User: A lone tyrosine stands on a loop in a mostly helical, hydrophobic site on IraP, the sigma-S stabilization anti-adapter protein from Proteus. How does this 81-residue minibinder engage that site?

Target: MEKKSVNIEHEVAALKVILKSLLLTLTNKQKESVIYDINKTIRNAYAEHPQYQDIIEKTEQYIKKILQK

Starting binder: SAEEEEREEADAFEFDLLRKLFSAILSRPGVRESDVERVIRAMSVVRDNNAGSSIISSTASRNLRSLRRLLPRVRRAAAAQ

Backbone model:
Amino acid sequence: MEKKSVNIEHEVAALKVILKSLLLTLTNKQKESVIYDINKTIRNAYAEHPQYQDIIEKTEQYIKKILQK
Amino acid sequence: SAEEEEREEADAFEFDLLRKLFSAILSRPGVRESDVERVIRAMSVVRDNNAGSSIISSTASRNLRSLRRLLPRVRRAAAAQ
């Protein structure tokens, strides 16, 4: 029986899997369309939360590897 | 402890960042909620096929279960945009 409230680590892992699967189903045209907004979201995260730079950088690298950029 | 709280705050930030990225993708005209539903459906099929195998990864099963619990939340967040 799982505890109800707080396995945020598992939710992070699940979102990474969902994000990877979604990005892999996109056509090259769709990938080009979303890259701008993804990069904007990343830039905003760096600007608003510099204390989490390492996490933001790891997330950015994860996405870049999936998109093969 | 202070260390545990810092770790939980970092995980919460990472979750929120990933959620924002997911929402940004869903907001594009070329990417729709039907693409998300297709991913959900594909993940469910992978679990069902693995259930017929004598070798089933507990990590894979746990990740699929977590995905099913999170997807309604992600879809609600995307729809609110």
């Amino acid at each position: 029986m799982e505890k109800k409230s707080v396995n945020i680590e598992h939710e992070v892992a699940a979102l990474k899997v969902i994000l990877k699967s979604l990005l892999l189903t996109l056509t090259n045209k769709q990938k080009e369309s979303v890259i701008y907004d993804i990069n904007k979201t990343i830039r905003n995260a760096y600007a608003e939360h510099p204390q989490y730079q390492d996490i933001i950088e790891k997330t950015e690298q994860y996405i870049k590897k999936i998109l093969q950029k | 402890s202070a260390e545990e709280e810092e770790r939980e705050e970092a995980d919460a930030f990472e979750f929120d960042l990933l959620r924002k990225l997911f929402s940004a993708i869903l907001s594009r005209p070329g990417v729709r909620e039907s693409d998300v539903e297709r991913v959900i459906r594909a993940m469910s099929v992978v679990r069902d096929n693995n259930a017929g195998s004598s070798i089933i990864s507990s990590t894979a099963s746990r990740n699929l279960r977590s995905l099913r619990r999170l997807l309604p939340r992600v879809r609600r967040a995307a729809a609110a945009q």

Expert: All structures and binding effects here are predicted by computation, and none is measured. The tyrosine is target Y52, and binder F13 rests against it. Binder helix 1 supplies most of the interface, laying F13, F15, L17, L18, L21, F22 and I25 along the target.

User: What does binder R28->L do?

Expert: Loop residue R28 hydrogen bonds to target S33, leans on V34 and forms a salt bridge with D37. The swap leaves predicted affinity about the same. Leucine meets target L26, Q30, S33 and V34, so new packing may offset the lost polar bonds. The starting design is retained.

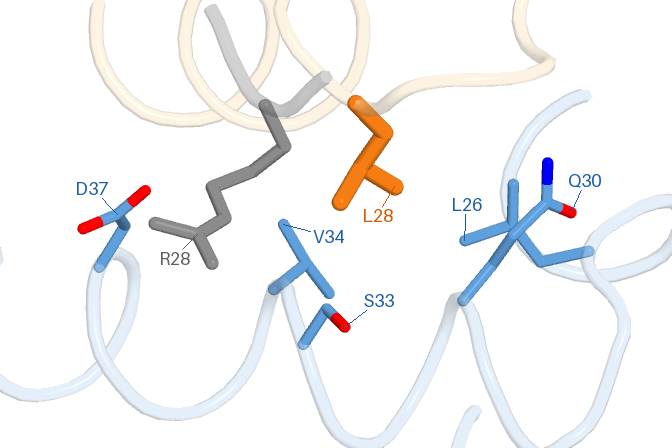
R28->L beside target Q30, S33, V34 and D37, with the old side chain gray, the new one orange and target residues blue. The close-ups each come from a single predicted structure, whose polar contacts are dashed; the text counts only contacts that most of the models share.

User: And E14->G, in helix 1?

Expert: Binder E14 lies against target V12 and I55 and pairs with the charge of K16. The swap is predicted to weaken binding and is dropped. Glycine only grazes I55. The lost salt bridge and packing probably matter, and glycine may also loosen the helix.

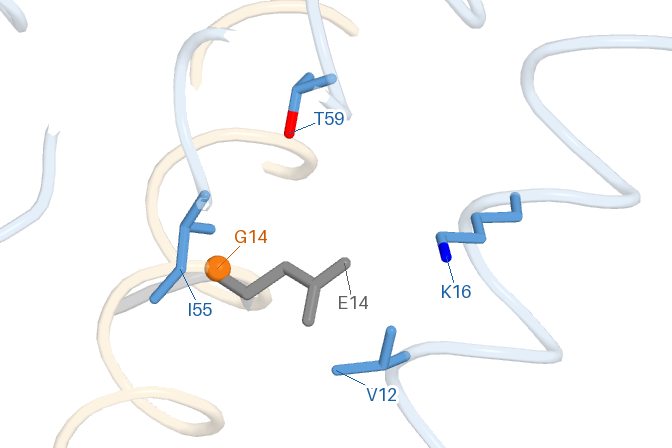
E14->G with target V12, K16, I55 and T59.

User: What about R38->K, in helix 2?

Expert: Binder R38 just brushes target T25. The calculation has no real preference, so arginine stays. Lysine finds no lasting contact, although binder V39 gains one with target I18. There was apparently little to lose.

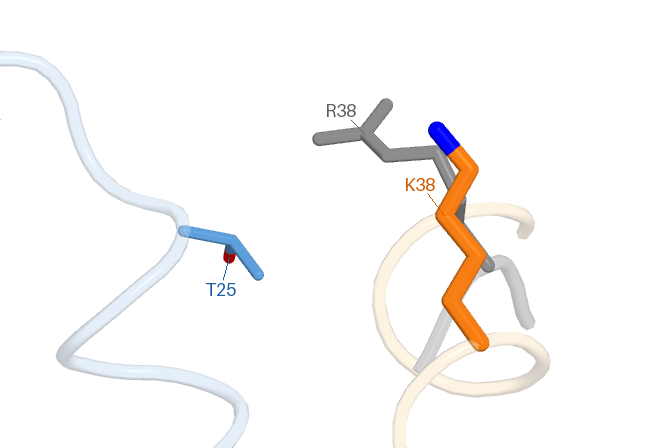
R38->K near target T25.

User: How does R62->L fare?

Expert: Binder R62, in helix 3, only skims target H10. Predicted binding is essentially unchanged. Leucine has no stable target partner, so its hydrophobic surface probably goes unused.

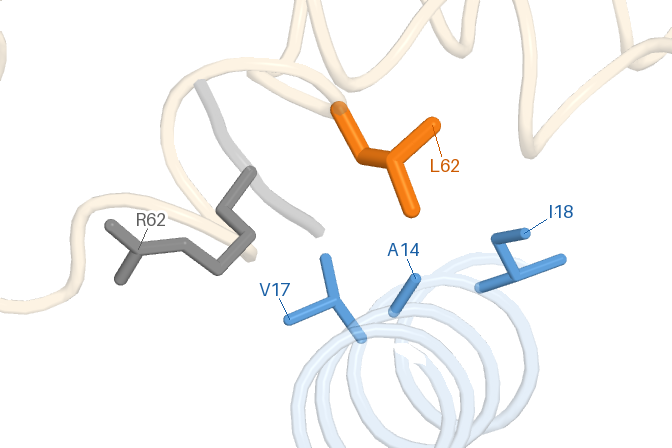
R62->L near target A14, V17 and I18, with the old binder overlaid on the new pose.

User: And R62->P?

Expert: This replaces the same arginine at the fringe of target H10. Expected affinity again holds level, with no persistent contact from proline. Proline usually disturbs helices, but any such cost does not show here.

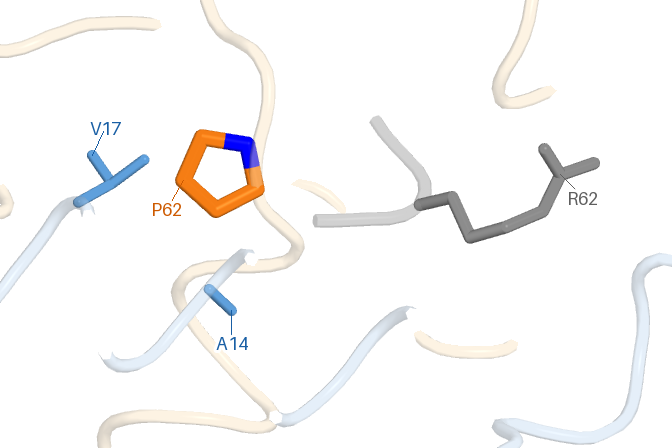
R62->P near target A14 and V17, with the old binder superimposed on the new pose.

User: What happens with S66->Q?

Expert: Binder S66, also in helix 3, has no regular contact with the target. The variant is predicted to bind about as well as the start. Glutamine stays unengaged, while the pose shifts, separating binder V39 from target S21 and binder M43 from target V17. Those contacts may be dispensable.

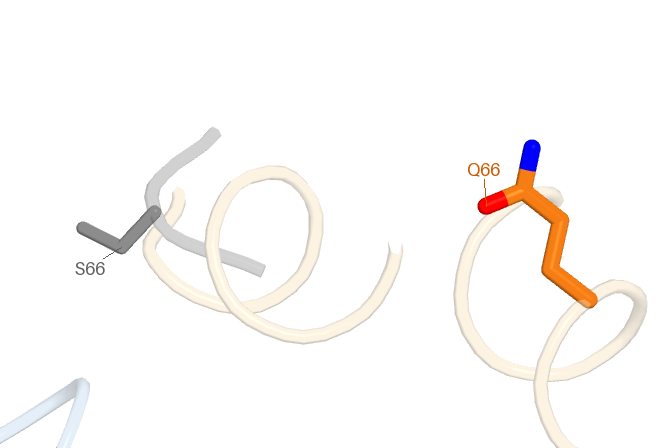
S66->Q, with the old binder laid over the new pose.

User: And L71->A, further along that helix?

Expert: Binder L71 has no steady partner on the target. The calculation treats the swap as neutral. Alanine has none either, which likely explains the indifference.

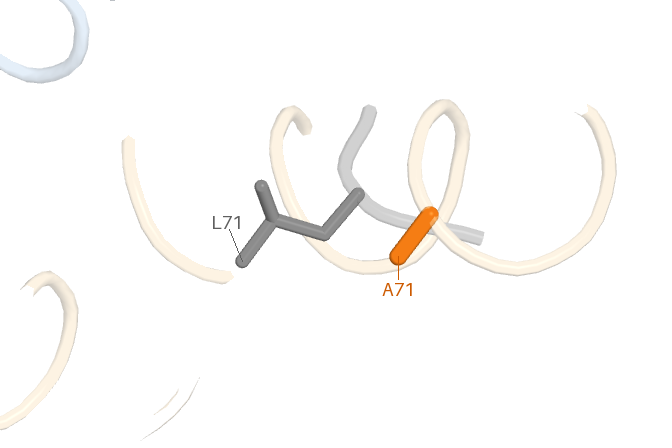
L71->A, with the old binder aligned to the new pose.

User: Back in helix 2, what does R38->Q do?

Expert: It replaces the binder arginine that grazes target T25. Predicted affinity hardly moves. Glutamine makes no sustained contact, and together with the lysine variant this suggests that the charge is unnecessary in this pose.

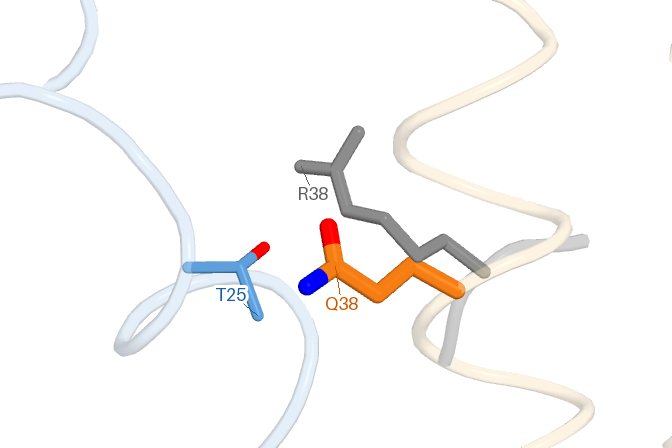
R38->Q beside target T25.

User: What about L26->I?

Expert: Binder L26 belongs to helix 1 but does not consistently reach the target. No clear change in binding is predicted. Isoleucine brushes target L22, probably too lightly to help, and binder R28 loses a hydrogen bond to target S33.

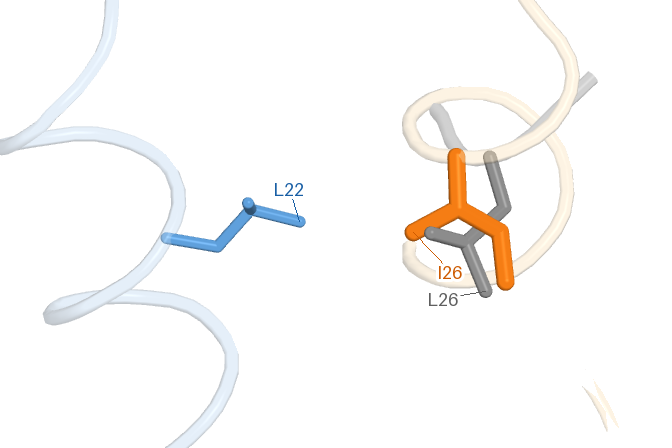
L26->I next to target L22.

User: How about M43->V?

Expert: Binder M43, in helix 2, rests on target V17. Affinity is expected to stay similar. Valine keeps that contact, so a shorter hydrophobic side chain seems able to do the same job.

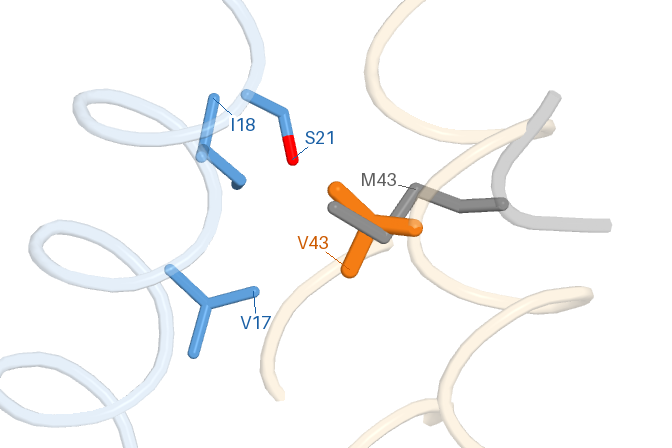
M43->V with target V17, I18 and S21.

User: And L26->A?

Expert: This trims the binder leucine that lacks a stable target contact. The calculation is again indifferent. Alanine skims target L22, and binder R28 loses its hydrogen bond to the backbone of target S33. Size at position 26 appears to matter little.

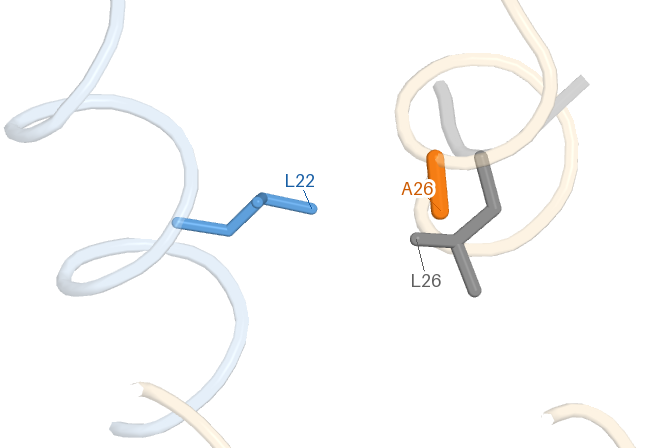
L26->A beside target L22.

User: What does E9->D change?

Expert: Binder E9, early in helix 1, lightly touches target Y52. Predicted binding stays about level. Aspartate preserves both the charge and the glancing contact, which is probably why.

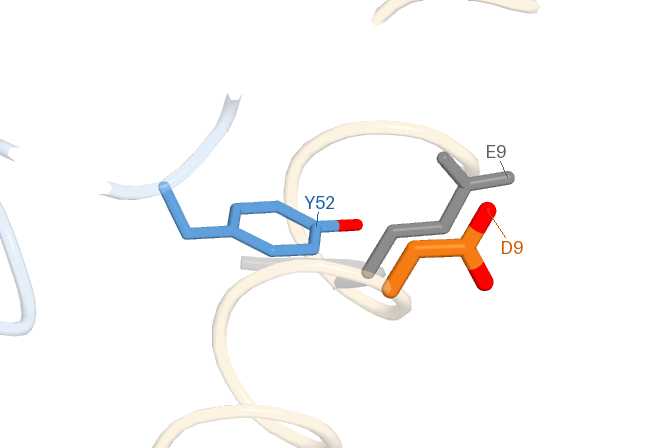
E9->D near target Y52.

User: And F13->L?

Expert: Binder F13 nestles among target H49, Y52, I55 and I56. The swap is disfavored by the calculation and is discarded. No reliable pose emerges, so leucine's contacts are unknown. Plausibly, it cannot cover this patch as the broad aromatic ring does.

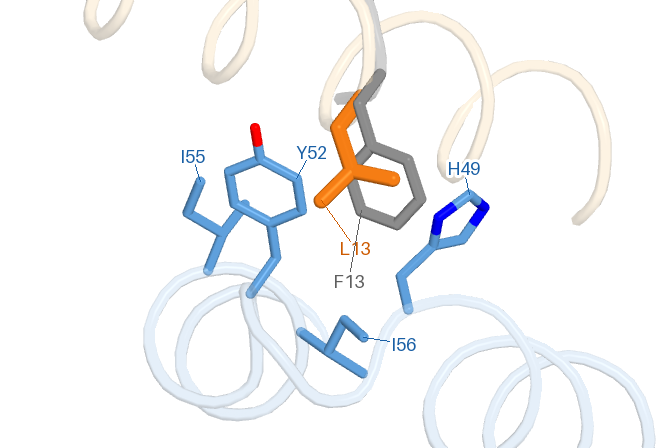
F13->L with target H49, Y52, I55 and I56.

User: What about K20->Q?

Expert: Binder K20, in helix 1, just reaches target T41. Expected affinity is much the same. Glutamine keeps that faint touch, suggesting that the charge adds little, while binder V39 loses target L22. The start remains the best design so far.

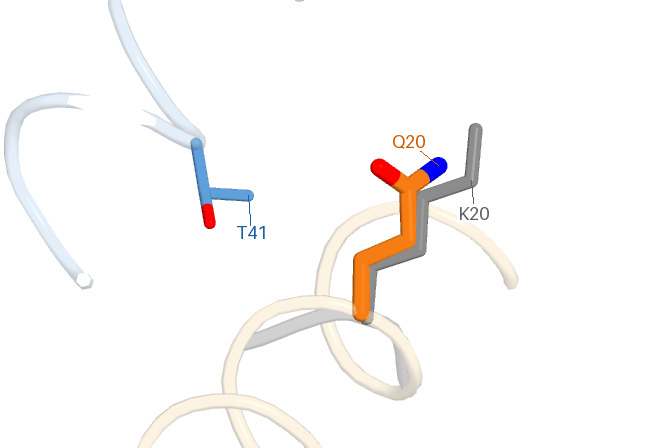
K20->Q beside target T41.

User: How does R73->E fare?

Expert: Binder R73 sits in helix 3 without a lasting target contact. The swap is predicted to boost binding greatly, making this the best design so far.

Glutamate does not engage the target either. Elsewhere, binder L18 gains target L19, and binder D35 meets target L26 and hydrogen bonds to Q30. Binder L21 loses target I63, binder M43 loses target V17, and binder R28 gives up a hydrogen bond to target S33. These trades do not clearly explain so large a gain. The charge reversal may act through overall electrostatics or the binder's own fold.

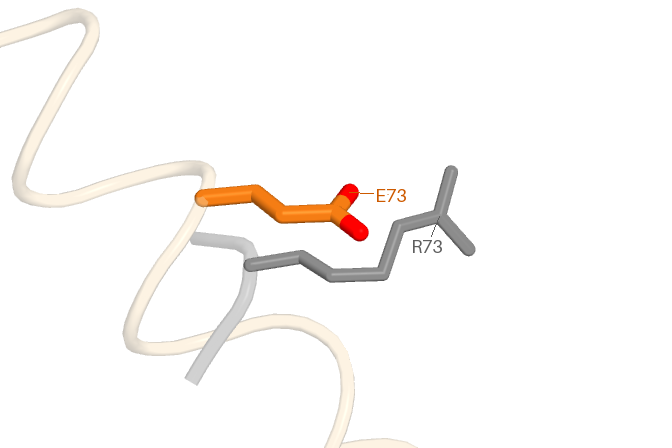
R73->E, with the old binder overlaid on the new pose.

User: With E73 carried forward, what does A24->R do?

Expert: Binder A24, in helix 1, grazes target D37 and T41. Predicted affinity decreases sharply, so alanine stays. Arginine only skims the same pair, forming no salt bridge with D37. Binder L18 and F22 both lose target L19, and binder L21 trades target I42 for I63. Despite gains by binder F15 and R28, the long, charged side chain may unsettle the hydrophobic packing.

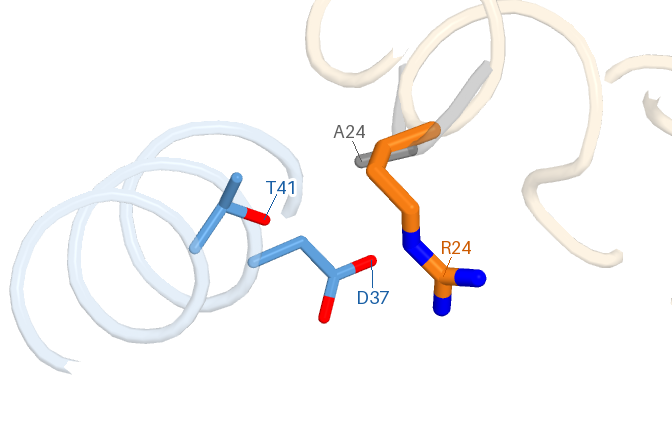
A24->R near target D37 and T41.

User: And M43->Y?

Expert: In the best design so far, binder M43 lies against target I18. The swap is expected to enhance affinity, and it is kept alongside E73.

Tyrosine settles on target L15 and the pose shifts. Binder K20 now presses on target T41, and binder L21 gains target L19 and I63. Binder D11 moves away from the like charge of target E9, while binder F15 loses target E11 and L15. Since valine was neutral here in the starting design, the larger ring may be what encourages a better seating.

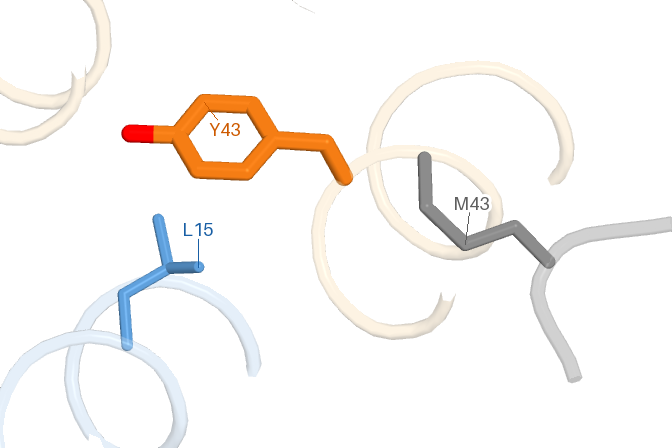
M43->Y with target L15, the old binder superimposed on the new pose.

User: On that design, what about A24->V?

Expert: Binder A24 now brushes target V34 and D37. Predicted binding is about equal, and the swap is not adopted. Valine makes fuller contact with D37. The position seems to accept modest bulk more readily than arginine, though the two were tried in different poses.

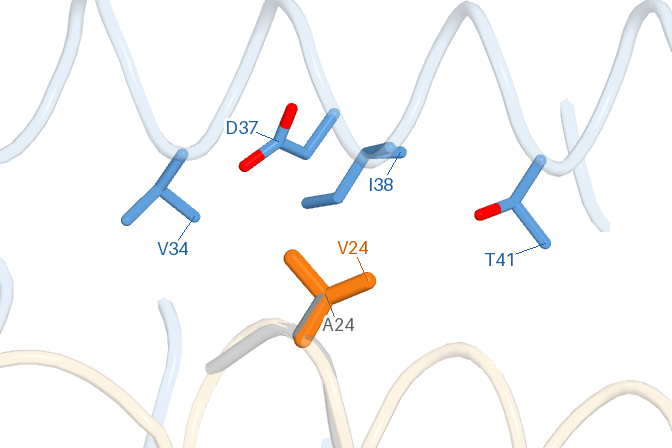
A24->V among target V34, D37, I38 and T41.

User: What does F22->Y do?

Expert: Binder F22, in helix 1, sits among target L15, I18, L19 and L22. The swap is predicted to diminish binding greatly and is dropped. Tyrosine keeps only I18 and L22, and the pose shifts. Binder F15 and L18 regain contacts, but binder K20, L21 and D35 lose some. The likely cause is the added hydroxyl, which is costly to bury among side chains that cannot hydrogen bond to it.

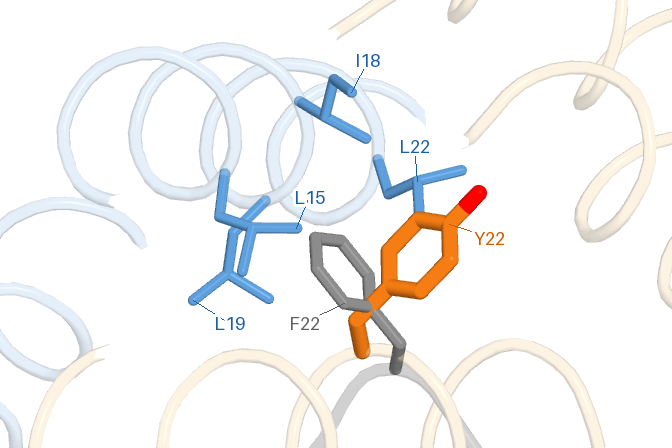
F22->Y with target L15, I18, L19 and L22.

User: Which design comes out best overall?

Expert: The one carrying R73->E and M43->Y. Its predicted binding is far stronger than the start's, and its interface is modelled with confidence.

Final binder: SAEEEEREEADAFEFDLLRKLFSAILSRPGVRESDVERVIRAYSVVRDNNAGSSIISSTASRNLRSLRRLLPEVRRAAAAQ

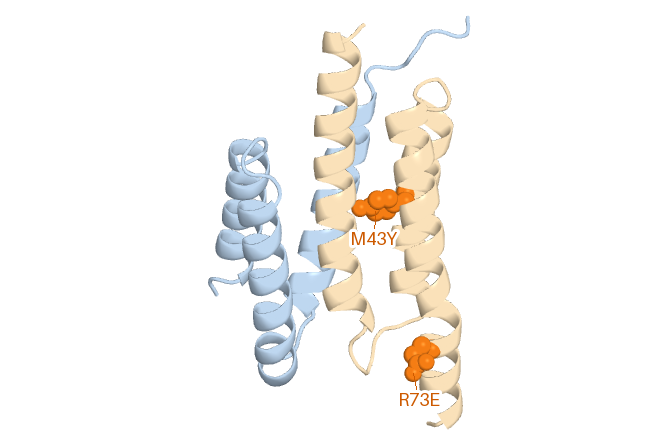
The final complex, with the target pale blue, the binder pale orange and the changed side chains Y43 and E73 as orange spheres.

User: What does this target want from a binder?

Expert: The predictions favor a helix with a hydrophobic face and phenylalanines at binder positions 13 and 22, the first beside target H49 and Y52, the second in the patch around target L19. Binder L17, L18, L21 and I25 complete that face, though no swap tests them. Glutamate is favored over glycine at binder position 14, where it pairs with target K16.

Beyond that helix, the calculation prefers tyrosine at binder position 43, against target L15, and glutamate at 73, outside the interface. Polar contacts border the final model: binder E4 and E8 pair with target K4, binder N49 and N50 hydrogen bond to target E11, and binder R38 does so to target S21.

On the binder, the predictions argue against shrinking F13 to leucine, stripping E14 to glycine, adding a hydroxyl to F22, or placing arginine at position 24, where a small side chain suffices.